# Varying a minibinder against a four helix bundle protein

The target is a four helix bundle protein from the FCB group.

Target sequence: MGILLWFGMVLRAYARRLQVHEVAVEVAVQTARLSRQLSGPGAAPRSDQLVRAALSISSNIAEACGQGTVPEFRRFLQYARGSAQETLTQLRIAAALDPAHAPSAHAIEGRVALIIKLLGRLIAHPPPPPDS

Starting minibinder: SSEEEIKAQDRENIEEMKKDKAILERILELLQELLQLWIEANNDKTIIAQIKKAQKRARAQYAGAQAQEDALEGML

Every structure and binding outcome below comes from prediction, and none has been measured.

## 1. Glu16→Ile

Glu16→Ile is predicted to bind better than the starting design. In the binder's first helix, Glu16 rests against target Leu11. Isoleucine keeps that contact and also lies against target Arg12, while binder Asn13 loses touch with target Phe7. A hydrocarbon side chain probably suits the leucine, and the nonpolar stem of the arginine, better than a carboxylate does. This variant becomes the template, the best design so far and the one on which the next mutation is made.

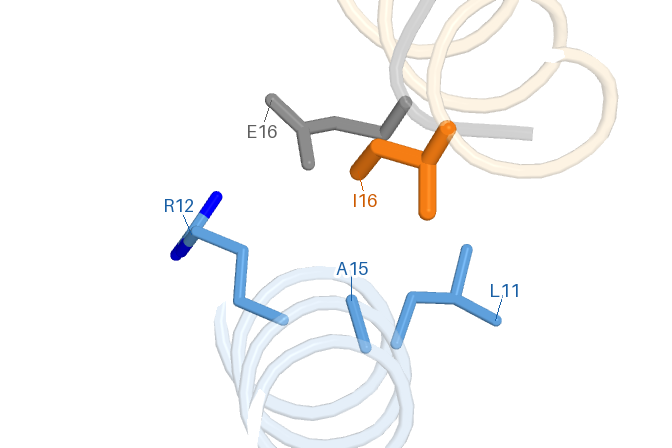
Glu16→Ile, with the old side chain in gray, the new one in orange, and target Leu11, Arg12 and Ala15 in blue. Here and below, any dashes link polar atoms that lie close in one sampled model; the text follows the consensus of the predictions, so the two can differ.

## 2. Leu34→Tyr

Leu34→Tyr leaves predicted affinity about where it was. Leu34, late in the first helix, covers target Ala28 and Val29, and tyrosine extends that reach to Ala32 and Leu55. Binder Glu33 also settles against target Arg33. However, binder Leu37 and Ile47 lose contact with target Arg36 and Arg52, respectively, and a salt bridge from binder Lys53 to target Glu63 disappears. The ring's gains may be offset by these losses. The template keeps leucine.

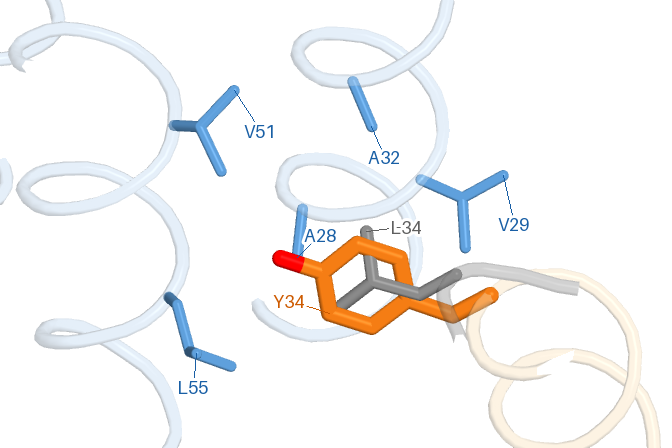
Leu34→Tyr beside target Ala28, Val29, Ala32, Val51 and Leu55.

## 3. Asp10→Ile

Asp10→Ile gives a predicted gain. Near the start of the first helix, aspartate has no consistent partner on the target, whereas isoleucine meets target Leu4. Neighboring binder Gln9 picks up target Leu5, although the salt bridge between binder Lys53 and target Glu63 is lost. The likely benefit is that a nonpolar side chain can shield Leu4 from water, a job poorly suited to a short, strongly hydrated acid. Ile10 joins the template.

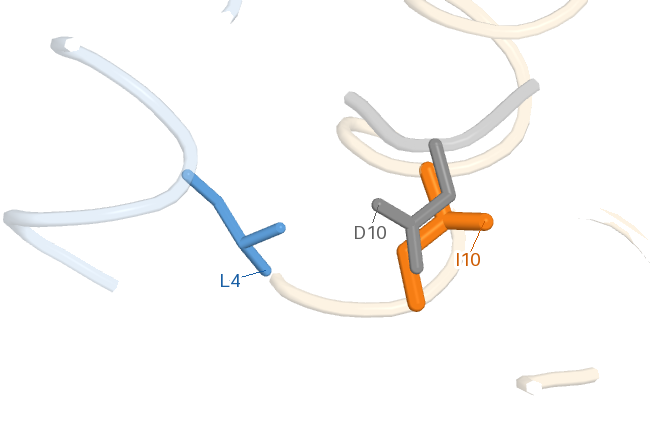
Asp10→Ile next to target Leu4.

## 4. Ile6→Tyr

With Ile6→Tyr, the variant performs on a par with the template in silico. One helical turn before position 10, binder Ile6 touches target Met1. Tyrosine leans on target Leu4 instead, and a distant hydrogen bond appears between binder Thr46 and target Arg52. Trading one nonpolar partner for another may add little, especially as binder Ile10 already contacts Leu4. Ile6 stays.

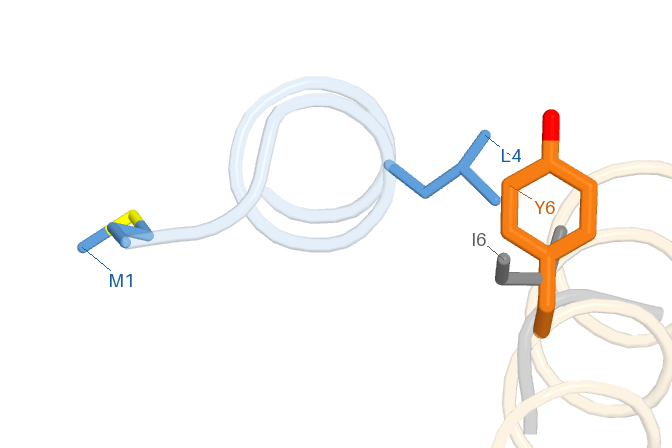
Ile6→Tyr with target Met1 and Leu4.

## 5. Arg26→Glu

Arg26→Glu makes predicted affinity fall sharply. In the middle of the first helix, Arg26 lies along target Glu22 and forms a salt bridge with it. Glutamate still touches Glu22, but now two negative charges sit close together. Binder Arg57 also loses its hydrogen bond to the backbone of target Ala62. Turning an attraction into a repulsion is the most plausible cause of so large a loss, and the template retains arginine.

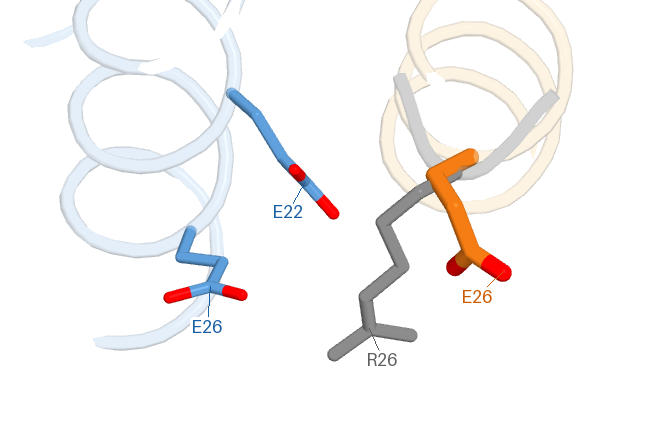
Arg26→Glu near target Glu22 and Glu26.

## 6. Ile27→Tyr

The Ile27→Tyr variant is expected to be a far weaker binder. Ile27, also in the first helix, sits against target His21 and Glu22. With tyrosine there, the prediction cannot place the binder reliably on the target, so there are no new contacts to interpret. One possibility is that a large, rigid ring does not fit where the two proteins approach closely. The mutation is dropped.

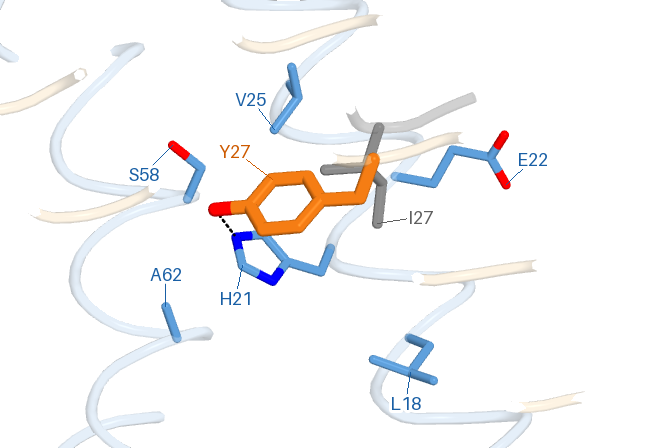
Ile27→Tyr with target Leu18, His21, Glu22, Val25, Ser58 and Ala62.

## 7. Ile47→Met

Ile47→Met outperforms the template in silico. Near the start of the binder's second helix, isoleucine contacts target Arg52 and Leu55. Methionine keeps both and reaches target Val51 too. An added contact need not be the cause of a gain, since the shape of the residue also changes. Isoleucine branches right beside the backbone, and a longer, flexible chain may settle more easily into both its own helix and the interface. Met47 is carried forward.

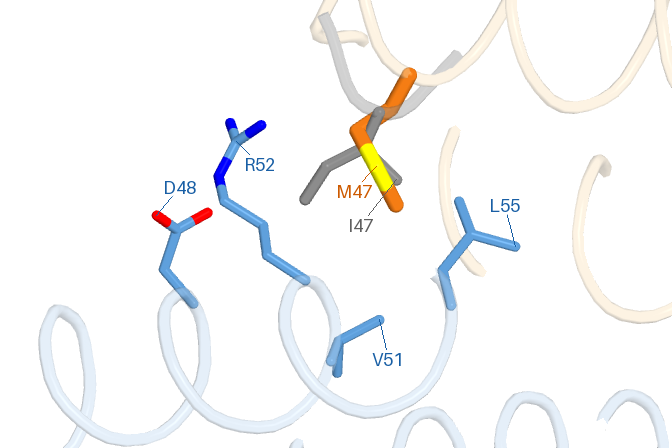
Ile47→Met beside target Asp48, Val51, Arg52 and Leu55.

## 8. Asp20→Ile

Asp20→Ile raises predicted affinity. From the first helix, Asp20 faces target Tyr14, Ala15 and Leu18, a largely nonpolar patch. Isoleucine holds these contacts and adds target Leu11. Elsewhere, binder Gln9 meets target Met1, binder Asn13 hydrogen-bonds to the backbone of target Leu4, and binder Leu72 touches target Phe7.

Burying an unpaired charge means stripping away its water with little in return. Isoleucine probably removes that cost while filling the patch better, and it enters the template.

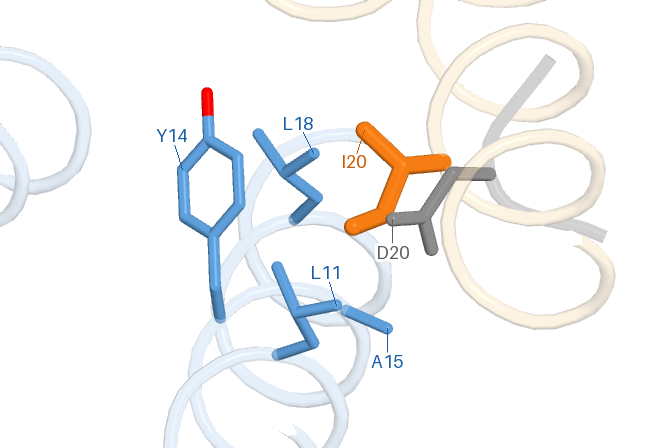
Asp20→Ile among target Leu11, Tyr14, Ala15 and Leu18.

## 9. Ile23→Tyr

Ile23→Tyr is predicted to bind about as well as the template. A turn further along the first helix, Ile23 already contacts target Leu18, Gln19 and Glu22. Tyrosine adds target Ala15, while binder Gln68 parts from target Phe7. There seems to be room for a ring here, unlike at position 27, but no net benefit from it. Isoleucine remains.

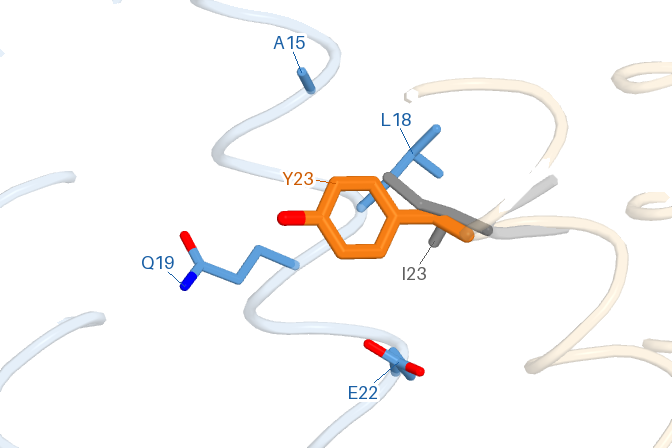
Ile23→Tyr with target Ala15, Leu18, Gln19 and Glu22.

## 10. Ile10→Lys

Ile10→Lys brings a predicted loss. Lysine still touches target Leu4, but Gln68 and Leu72 in the binder's second helix both lose target Phe7. A new salt bridge from binder Arg26 to target Glu26 does not rescue the variant. Isoleucine has now fared better than both an acid and a base at position 10, which suggests that the surface around Leu4 prefers a nonpolar partner. The template keeps Ile10.

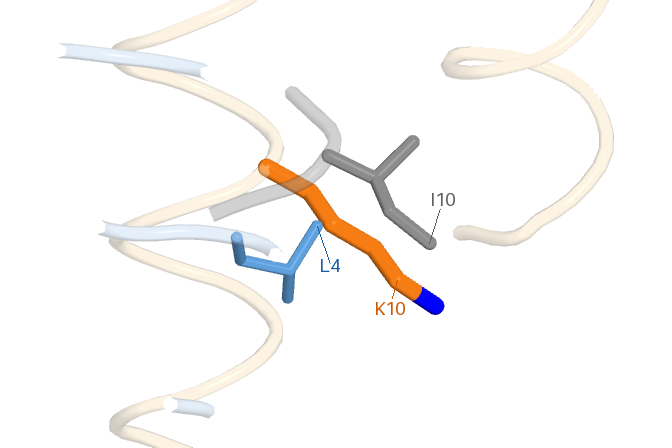
Ile10→Lys next to target Leu4.

## 11. Met47→Gln

Met47→Gln makes no clear difference to predicted binding. Glutamine keeps methionine's contacts with target Arg52 and Leu55 but gives up Val51. That argues against the Val51 contact, or hydrophobicity alone, as the source of methionine's advantage over isoleucine. Methionine and glutamine are both flexible and unbranched near the backbone, and this shared shape may be what counts. Met47 stays in the template.

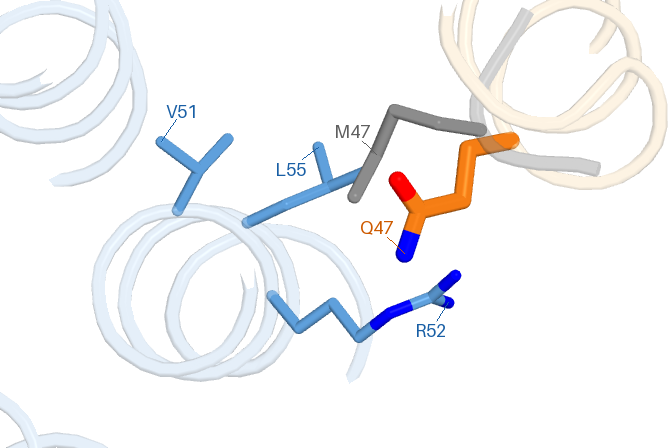
Met47→Gln beside target Val51, Arg52 and Leu55.

## 12. Trp38→Val

The Trp38→Val variant is expected to be a stronger binder. Near the end of the first helix, tryptophan rests on target Val51, which the much smaller valine only grazes. The new contacts arise elsewhere: Asn42 in the binder's loop hydrogen-bonds to target Asp48, and Gln50 and Ile51 in its second helix close onto target Leu55. The bulky indole may have been keeping this end of the binder from seating well. Val38 is adopted.

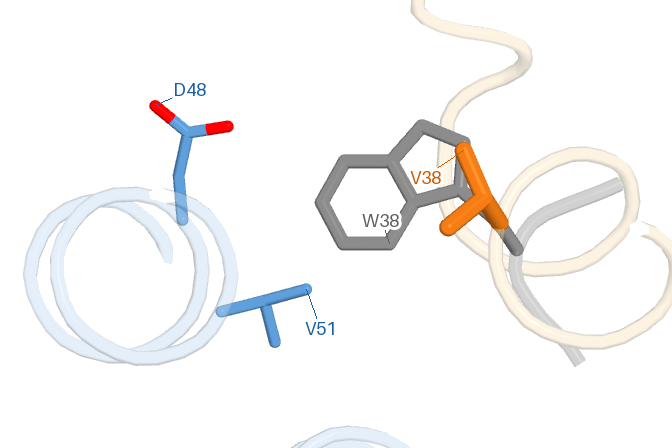
Trp38→Val near target Asp48 and Val51.

## 13. Ile27→Met

Ile27→Met comes out level with the template in silico. In the current template, Ile27 contacts target Glu22, and methionine spreads onto His21 and Val25 as well. Meanwhile binder Ile20 loses target Leu11, and binder Leu37 loses target Arg33. The contrast with tyrosine suggests that this site can accommodate a flexible chain more readily than a rigid ring. Ile27 is retained.

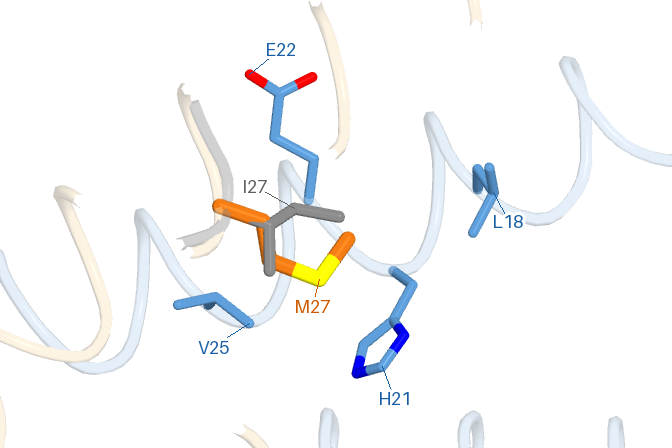
Ile27→Met among target Leu18, His21, Glu22 and Val25.

## 14. Asn42→Lys

After Asn42→Lys, predicted affinity is essentially unchanged. This loop position loses its hydrogen bond to target Asp48, and lysine finds no lasting partner despite its complementary charge. Binder Asp44, however, gains a backbone hydrogen bond with Asp48, and their negative charges are no longer close together. These changes plausibly cancel out. The template keeps asparagine.

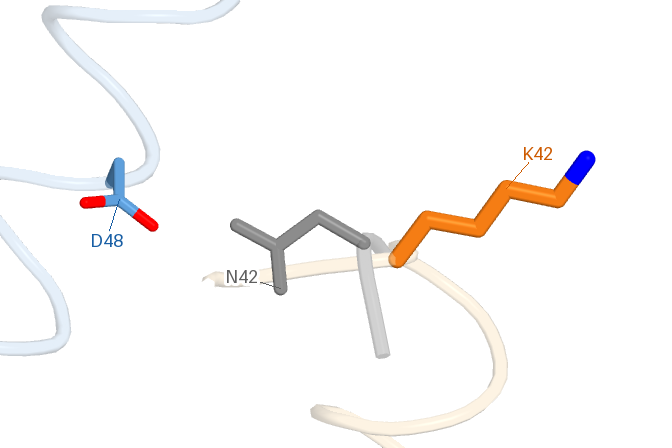
Asn42→Lys with target Asp48.

## 15. Arg57→His

Arg57→His is neutral for predicted binding. From the second helix, Arg57 lies against target Ala62 and hydrogen-bonds to its backbone, whereas histidine makes no persistent contact with the target. The contacts do not explain why this costs nothing apparent, though a hydrogen bond can be worth little when water can replace it. Arg57 remains.

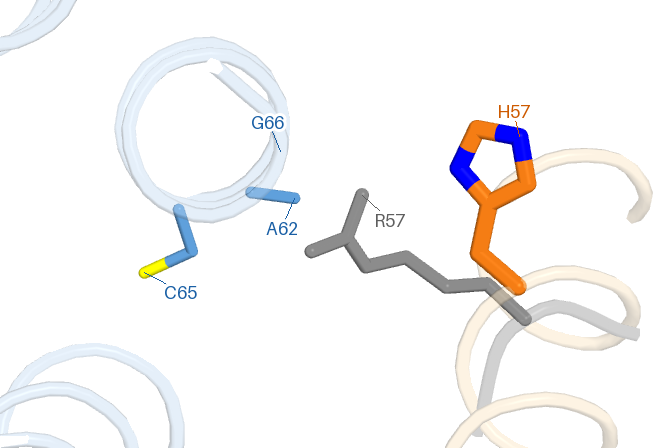
Arg57→His near target Ala62, Cys65 and Gly66.

## 16. Glu3→Asp

Glu3→Asp yields neither a predicted gain nor a predicted loss. At the very beginning of the first helix, neither residue engages the target consistently. Shortening such a side chain while keeping its charge presumably alters little at the interface, and the template stands.

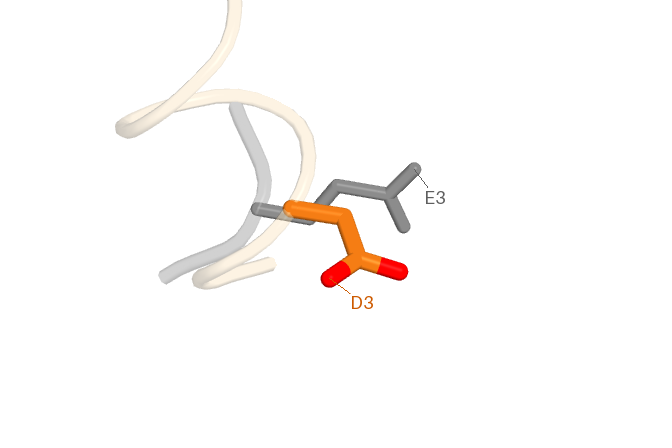
Glu3→Asp, with no target residue close enough to be drawn.

## The final design and what the target wants

The best design overall is variant 12, which carries Asp10→Ile + Glu16→Ile + Asp20→Ile + Trp38→Val + Ile47→Met. It is predicted to bind far better than the starting design, and its interface is modelled with confidence.

Final sequence: SSEEEIKAQIRENIEIMKKIKAILERILELLQELLQLVIEANNDKTMIAQIKKAQKRARAQYAGAQAQEDALEGML

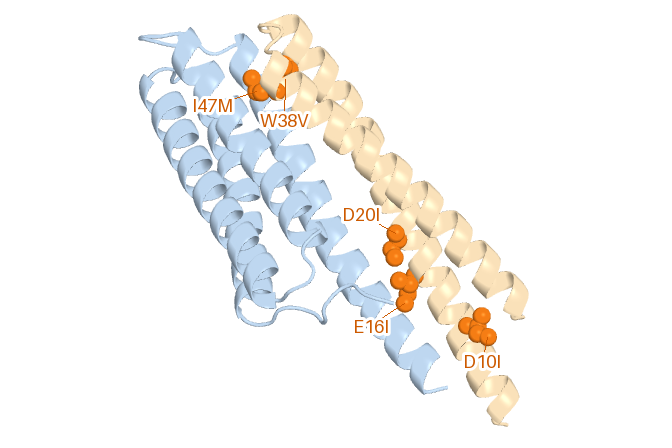
The whole final complex, with the target in pale blue, the binder in pale orange, and the side chains that differ from the start as orange spheres.

The predictions favor a long nonpolar stripe on the binder's first helix. Isoleucines at binder positions 10, 16 and 20 together cover target Leu4, Leu11, Tyr14, Ala15 and Leu18, and each does better than the charged residues compared with it. The stripe continues through binder Ile23, Leu24, Ile27, Leu30, Leu31, Leu34 and Leu37, although only positions 23, 27 and 34 in this stretch are tested. Alongside it, the predictions favor a positive residue at binder position 26, where arginine pairs with target Glu22.

Around target Val51, Arg52 and Leu55, shape appears to matter most. Compact valine is preferred to tryptophan at binder position 38, and position 47 is well served by a flexible chain such as methionine or glutamine. The hydrogen bonds made by binder Asn42 and Arg57 can each be given up with little predicted effect.

The changes to avoid, according to the predictions, are charge at binder position 10, acids at 16, 20 and 26, and bulky aromatic side chains at 27 and 38. Tyrosine at 6, 23 or 34 is tolerated but brings no predicted gain, so matching the target's chemistry and the available space appears to count for more than adding bulk.